Student: The target is the flagellar protein FliL from Glaciecola sp.: MELSMRLLFISLCTCLCLFHANPSLAEDEPAPVGYLSLDPEIVTNYVTGNSSRIGFLRIAIELMVSDLAMIPEAEHHLPLMRAVIIDVIGKKDEAQIKSLTGREALRLDILKELRMALKSELGEDVIKDLFFTKYLYNT

The starting nanobody, numbered sequentially along its chain, is: QVQLQESGGGLVQAGGSLRLSCKASGITVSEYIITWYRQAPGKERELVALILDIGMIETVDSVKGRFTISRDNVQNTVYLEMNNLKPEDTAVYYCNAERYNNEDEYWGQGTQVTVSS

Here is the predicted structure of the unmutated complex.
Amino acid sequence: MELSMRLLFISLCTCLCLFHANPSLAEDEPAPVGYLSLDPEIVTNYVTGNSSRIGFLRIAIELMVSDLAMIPEAEHHLPLMRAVIIDVIGKKDEAQIKSLTGREALRLDILKELRMALKSELGEDVIKDLFFTKYLYNT
Amino acid sequence: QVQLQESGGGLVQAGGSLRLSCKASGITVSEYIITWYRQAPGKERELVALILDIGMIETVDSVKGRFTISRDNVQNTVYLEMNNLKPEDTAVYYCNAERYNNEDEYWGQGTQVTVSS
Repeated sequence: MELSMRLLFISLCTCLCLFHANPSLAEDEPAPVGYLSLDPEIVTNYVTGNSSRIGFLRIAIELMVSDLAMIPEAEHHLPLMRAVIIDVIGKKDEAQIKSLTGREALRLDILKELRMALKSELGEDVIKDLFFTKYLYNT
Repeated sequence: QVQLQESGGGLVQAGGSLRLSCKASGITVSEYIITWYRQAPGKERELVALILDIGMIETVDSVKGRFTISRDNVQNTVYLEMNNLKPEDTAVYYCNAERYNNEDEYWGQGTQVTVSS
């Protein structure tokens, strides 16, 4: 009887210590990032150097949103974001669309313009990064 | 071995109609951008209409409303239906198949369209 009561108290004490182990970790963690796909893919024209050709760019974009809780607000602005992206692409020529350095410059320009547009609408920086998950141009 | 075979060309009076066919073998047309081009004597080859792999269509302004591009995936064939033909439409018409990002590209041999006034 006495030995089993001591084991019970030791076991109960161990359980209580485990329940108190982690209260501080939740308070200081940064907000988790979220990911937002801009669906459907964007299909738009780019300027060619030859009027007898039609330039097409098909892109799929994934945004890294700085706070997962902001995904619904970012989604609410999808039409604005699509319009901004199409406007940035419309300023590029064929060489800029088709080169590796031009693709990276386009990515950074789109990121910059989207960050500005959403900061204007939401009062804070919402977009942390932008990735092309599809980048297809015609010849 | 990839082959694009155009057919359906010929001589037609102004205001008439033709339907061009581009039958493919060795590729699946629904995986490619299929484009109709034309080349009149002494002129550069020019785009007329295209259909993307995803089914989106673009037609140049000079033939919009008169020409229609379509695709039959069962027959592995792309069509160009040409209505209200004008003498200015006289050219050799070529079928082109390409993938994105400077990958595969194939050309047909062309079919003559002649529109008399």

Tutor: Every structure here is a prediction, and computation rather than measurement decides whether a substitution strengthens, weakens or maintains binding.

Student: What happens when binder Glu98, in CDR3, goes to Lys?

Tutor: That is predicted to destabilize the complex greatly. Glutamate hydrogen-bonds to target Thr139, including its backbone, whereas lysine only grazes it. Binder Leu47 also loses its backbone hydrogen bond with target Ser52. Replacing an acceptor with a positively charged donor probably spoils the fit here.

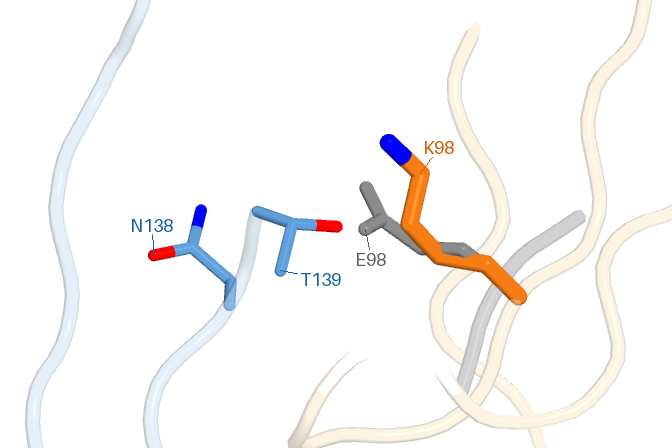
Glu98 to Lys near target Asn138 and Thr139, with the old side chain gray, the new one orange and target residues blue. Only one of the repeated predictions is pictured each time, with dashes for its possible hydrogen bonds; some don't hold up in repeat predictions, and the text doesn't count them.

Student: What about binder Asn101 to Arg, in the same loop?

Tutor: It is far inferior by the score. Asparagine lies against target Leu136 and Tyr137 and hydrogen-bonds to the backbone of Tyr135 and Tyr137, while its own backbone also pairs with Tyr137. With arginine, no reliable pose emerges. A long, charged side chain may not suit such close contact with a strand.

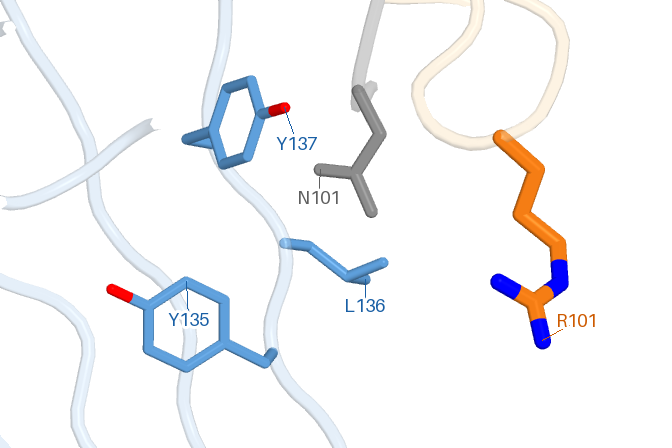
Asn101 to Arg, with the variant laid onto the earlier pose, beside target Tyr135, Leu136 and Tyr137.

Student: And its neighbor, Tyr100 to Leu?

Tutor: This candidate is predicted to destabilize the complex severely. Tyrosine hydrogen-bonds to target Arg58 and rests against Arg58, Leu136 and Tyr137. The leucine variant cannot be placed with confidence, perhaps because a smaller, nonaromatic side chain covers too little of that surface.

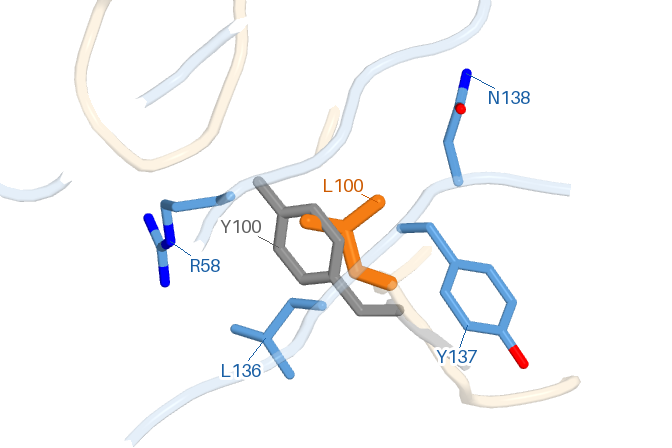
Tyr100 to Leu beside target Arg58, Leu136, Tyr137 and Asn138.

Student: How does Tyr100 to Trp fare?

Tutor: It is superior by the score and becomes the reference. Tryptophan gives up the hydrogen bond but still touches target Arg58, Leu136 and Tyr137, and now reaches Phe56 and Asn138 too. Broad aromatic coverage seems to matter more than tyrosine's hydroxyl. Elsewhere, binder Ile54 shifts from target Arg58 to Val43, binder Asn102 gains a hydrogen bond to target Lys98, and binder Glu98 loses its bonds to target Thr139.

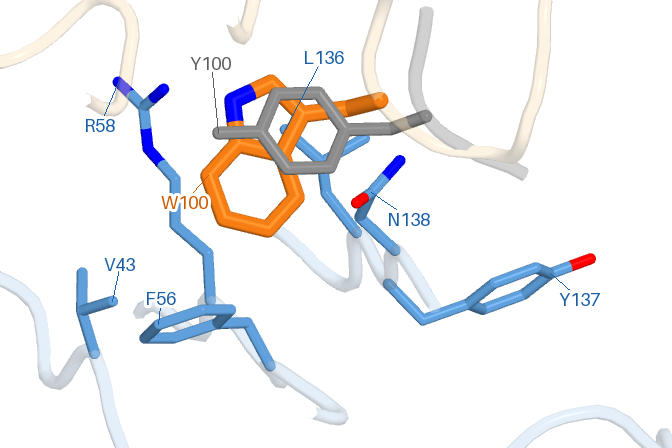
Tyr100 to Trp with target Val43, Phe56, Arg58, Leu136, Tyr137 and Asn138.

Student: With Trp100 in place, what does Leu50 to Met do in CDR2?

Tutor: The substitution is predicted to destabilize the complex. Both side chains lean on target Phe56, and binder Glu58 even gains contact with target Ile54, so the contacts don't explain the result. Methionine's greater flexibility may make it costlier to hold in place.

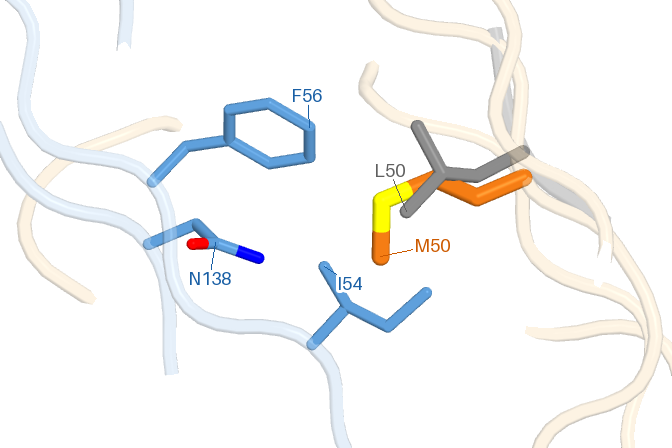
Leu50 to Met near target Ile54, Phe56 and Asn138.

Student: What about Arg99 to Leu, in CDR3?

Tutor: By the score it is about level with the reference, which keeps its arginine. Either residue only brushes target Asn138, so the positive charge appears to contribute little to the interface.

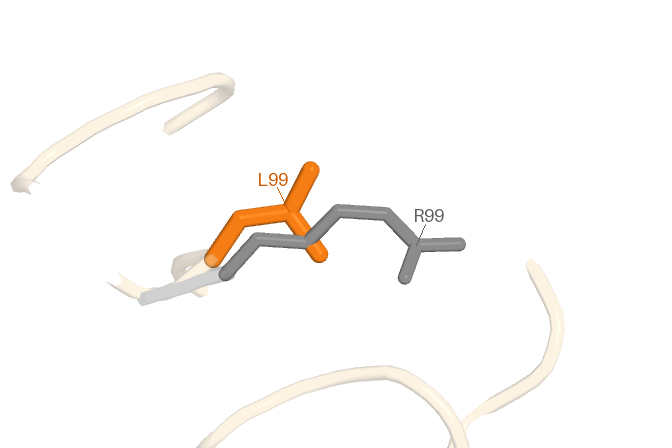
Arg99 to Leu, with no target residue close enough to be drawn.

Student: How does binder Glu58 to Leu, in CDR2, compare?

Tutor: It is inferior by the score. Glutamate lies against target Phe56, and leucine touches both Phe56 and target Ile54. However, binder Leu47, in the framework, loses its own contact with that isoleucine. The new hydrophobic contact may simply replace an existing one.

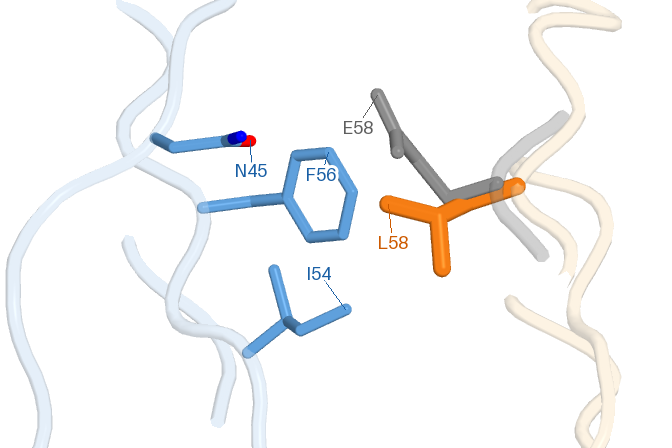
Glu58 to Leu beside target Asn45, Ile54 and Phe56.

Student: What if binder Asn101 goes to Asp?

Tutor: That is predicted to destabilize the complex sharply. In the reference, asparagine nestles against target Leu136 and Tyr137, bonding to the Tyr137 backbone through both its side chain and main chain. Aspartate yields no dependable pose. It is nearly the same size but is charged and cannot donate a hydrogen bond. Taken with arginine, this suggests the site needs a compact, neutral amide.

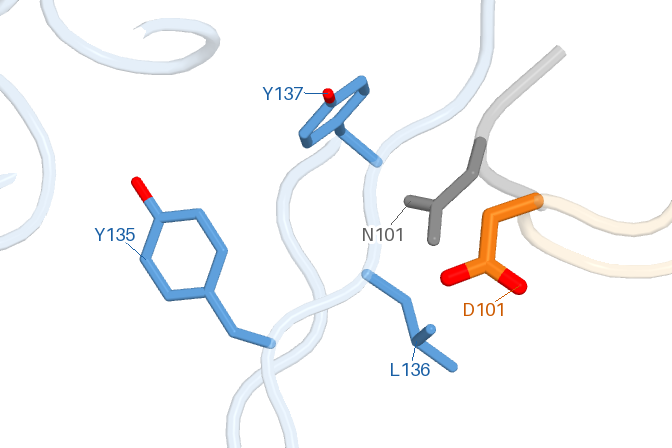
Asn101 to Asp beside target Tyr135, Leu136 and Tyr137.

Student: And Asn102 to Gln, one step along CDR3?

Tutor: The candidate is much inferior by the score. Asparagine hydrogen-bonds to target Lys98, in a helix. Glutamine loses that bond and settles against target Thr139, while binder Glu98 regains a hydrogen bond to Thr139. The amide is retained, so the extra length is a likely cause.

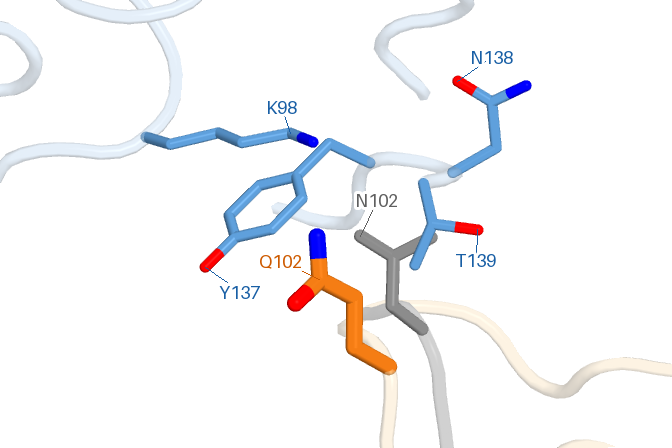
Asn102 to Gln with target Lys98, Tyr137, Asn138 and Thr139.

Student: What does Leu52 to Phe do in CDR2?

Tutor: It is predicted to destabilize the complex. Leucine touches target Phe56, and the new ring reaches both Phe56 and Val43. Binder Ile54, though, loses its contact with Val43. The bulkier residue may be crowding out a neighbor that already covers that spot.

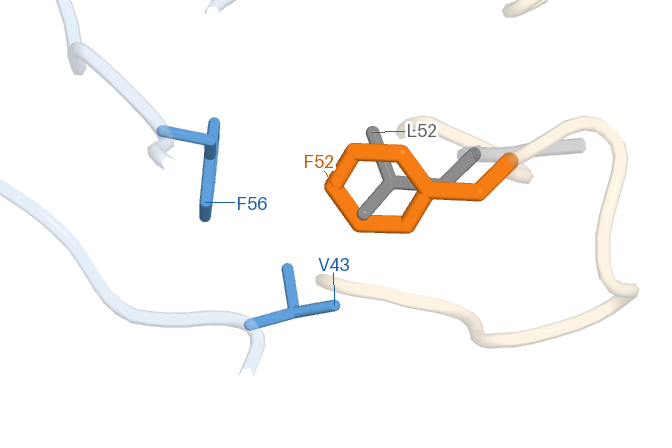
Leu52 to Phe beside target Val43 and Phe56.

Student: How about binder Glu58 to Phe?

Tutor: This one is inferior by the score. Like leucine here, phenylalanine keeps the contact with target Phe56 and adds target Ile54, while binder Leu47 loses touch with that isoleucine. Both hydrophobic replacements seem to compete with the framework, and both remove a polar group that may be useful.

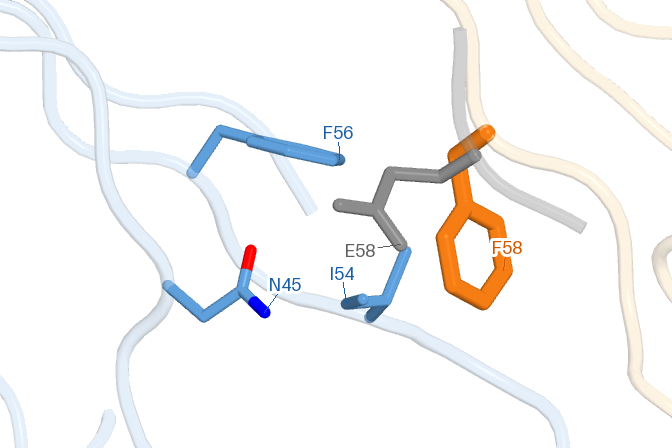
Glu58 to Phe beside target Asn45, Ile54 and Phe56.

Student: What comes of binder Asn102 to Glu?

Tutor: It is predicted to destabilize the complex by a wide margin. The hydrogen bond to target Lys98 disappears with no salt bridge in its place, and glutamate hardly reaches target Thr139. Binder Glu98 gains a hydrogen bond to Thr139, but binder Ile33 loses contact with target Asn138. Glutamate is as long as glutamine, again suggesting that the shorter side chain fits better.

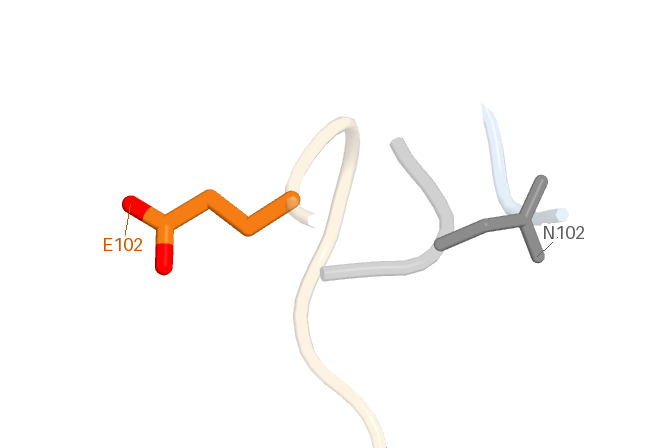
Asn102 to Glu, with the old binder laid onto the new pose and no target residue close enough to be drawn.

Student: What about Ile33 to Lys, in CDR1?

Tutor: By the score, it is inferior to the reference. Isoleucine sits against target Asn138. Lysine keeps that contact and adds hydrogen bonds to Asn138 and the backbone of target Ile54. Binder Leu50 also reaches that isoleucine, and binder Glu98 gains a salt bridge with target Arg53 and a hydrogen bond to the Thr139 backbone. These gains don't account for the outcome, though partly burying a charge could cost more than they return.

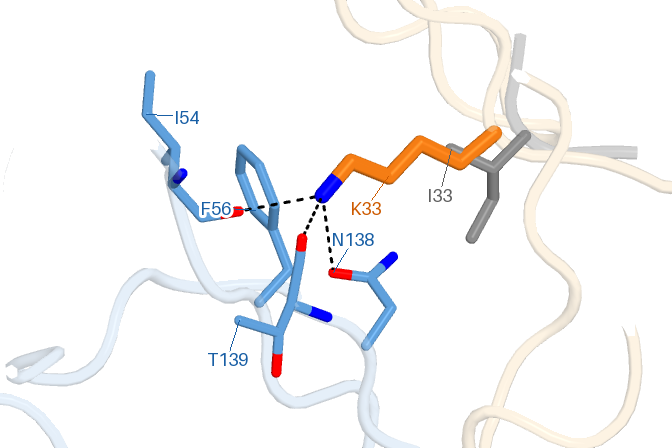
Ile33 to Lys with target Ile54, Phe56, Asn138 and Thr139.

Student: And Ile33 to Phe?

Tutor: That substitution is predicted to destabilize the complex heavily. The ring keeps the contact with target Asn138 and adds Phe56, and binder Asn102 gains a hydrogen bond to the backbone of target Thr139. Again the contacts give no clear reason. Both replacements are longer than isoleucine, so space may be limited, especially as binder Trp100 touches the same two residues as the new ring.

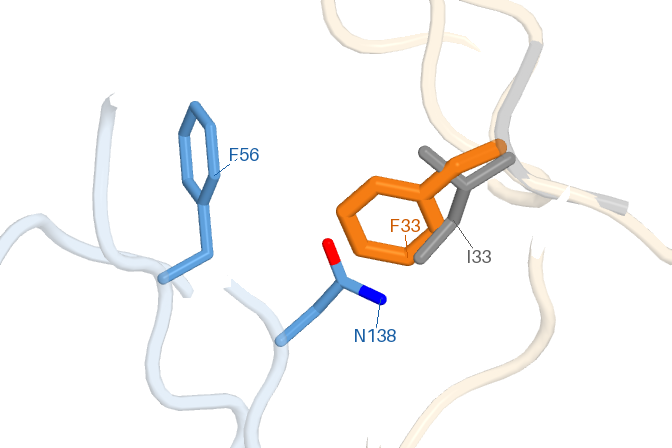
Ile33 to Phe beside target Phe56 and Asn138.

Student: How does binder Arg99 to Tyr turn out?

Tutor: It is inferior by the score. Tyrosine, like arginine, makes only glancing contact with target Asn138, which leaves the drop unexplained. Since leucine is tolerated, the ring's effect on the loop is a more plausible cause than the lost charge.

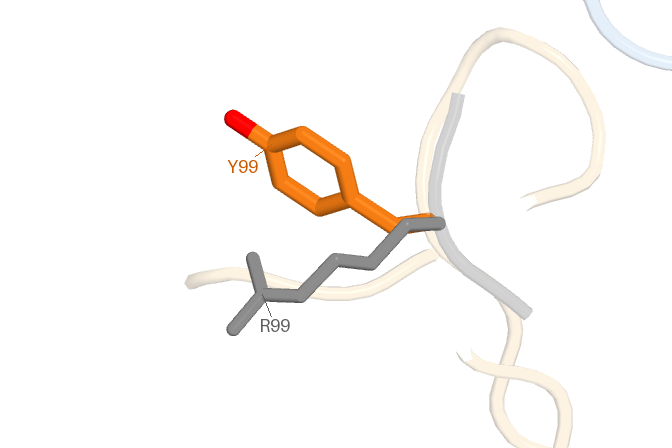
Arg99 to Tyr, with no target residue near enough to appear.

Student: What does binder Leu50 to Ile do?

Tutor: It is predicted to stabilize the complex, and it becomes the reference. Isoleucine rests on target Phe56 as leucine does, and binder Glu58 gains contact with target Ile54. Methionine brings that same gain and does worse, so the contact alone is not the explanation. Isoleucine branches close to the backbone, which suits a strand and may hold this surface in a better shape.

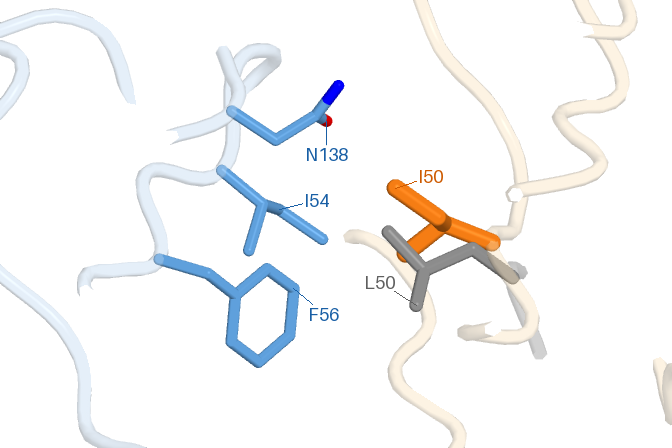
Leu50 to Ile near target Ile54, Phe56 and Asn138.

Student: Which design is best overall?

Tutor: The one carrying Tyr100 to Trp and Leu50 to Ile. It is far superior to the start by the score, although confidence in its predicted interface is only moderate.

Its sequence is: QVQLQESGGGLVQAGGSLRLSCKASGITVSEYIITWYRQAPGKERELVAIILDIGMIETVDSVKGRFTISRDNVQNTVYLEMNNLKPEDTAVYYCNAERWNNEDEYWGQGTQVTVSS

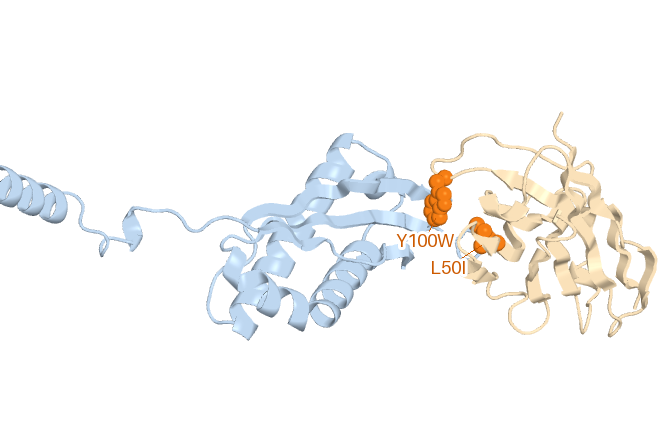
The whole final complex, with the target pale blue, the binder pale orange and the side chains that differ from the start as orange spheres.

Student: So what does this target want from a binder?

Tutor: The predictions favor close coverage of its strands around Phe56, Arg58 and Leu136 to Asn138. In the binder's CDR3, that means a large aromatic at 100, best of those tried as tryptophan, and asparagine at 101 to bond with the backbone of target Tyr137. They also favor glutamate over lysine at binder position 98, which hydrogen-bonds to target Asn138 in the final model. Asparagine is preferred at 102, although its bond to target Lys98 is not seen in that model.

Around target Phe56 and Asn138, they favor medium, branched hydrophobic side chains: binder Ile33, Ile50 and Leu52. Binder Glu58 is preferred to hydrophobic replacements, and in the final model it touches target Ile54 and Phe56 while hydrogen-bonding to Asn45. Other binder contacts go untested, including Asp53's salt bridge with target Arg58, Ile54 and Met56 against target Val43, and Leu47's backbone bond with target Ser52.

The predictions disfavor a charge at binder position 101, longer side chains at 33 or 102, leucine at 100, methionine at 50, and aromatic rings at 33, 52, 58 or 99. A new contact deserves particular caution when it takes the place of one that a neighboring residue already makes.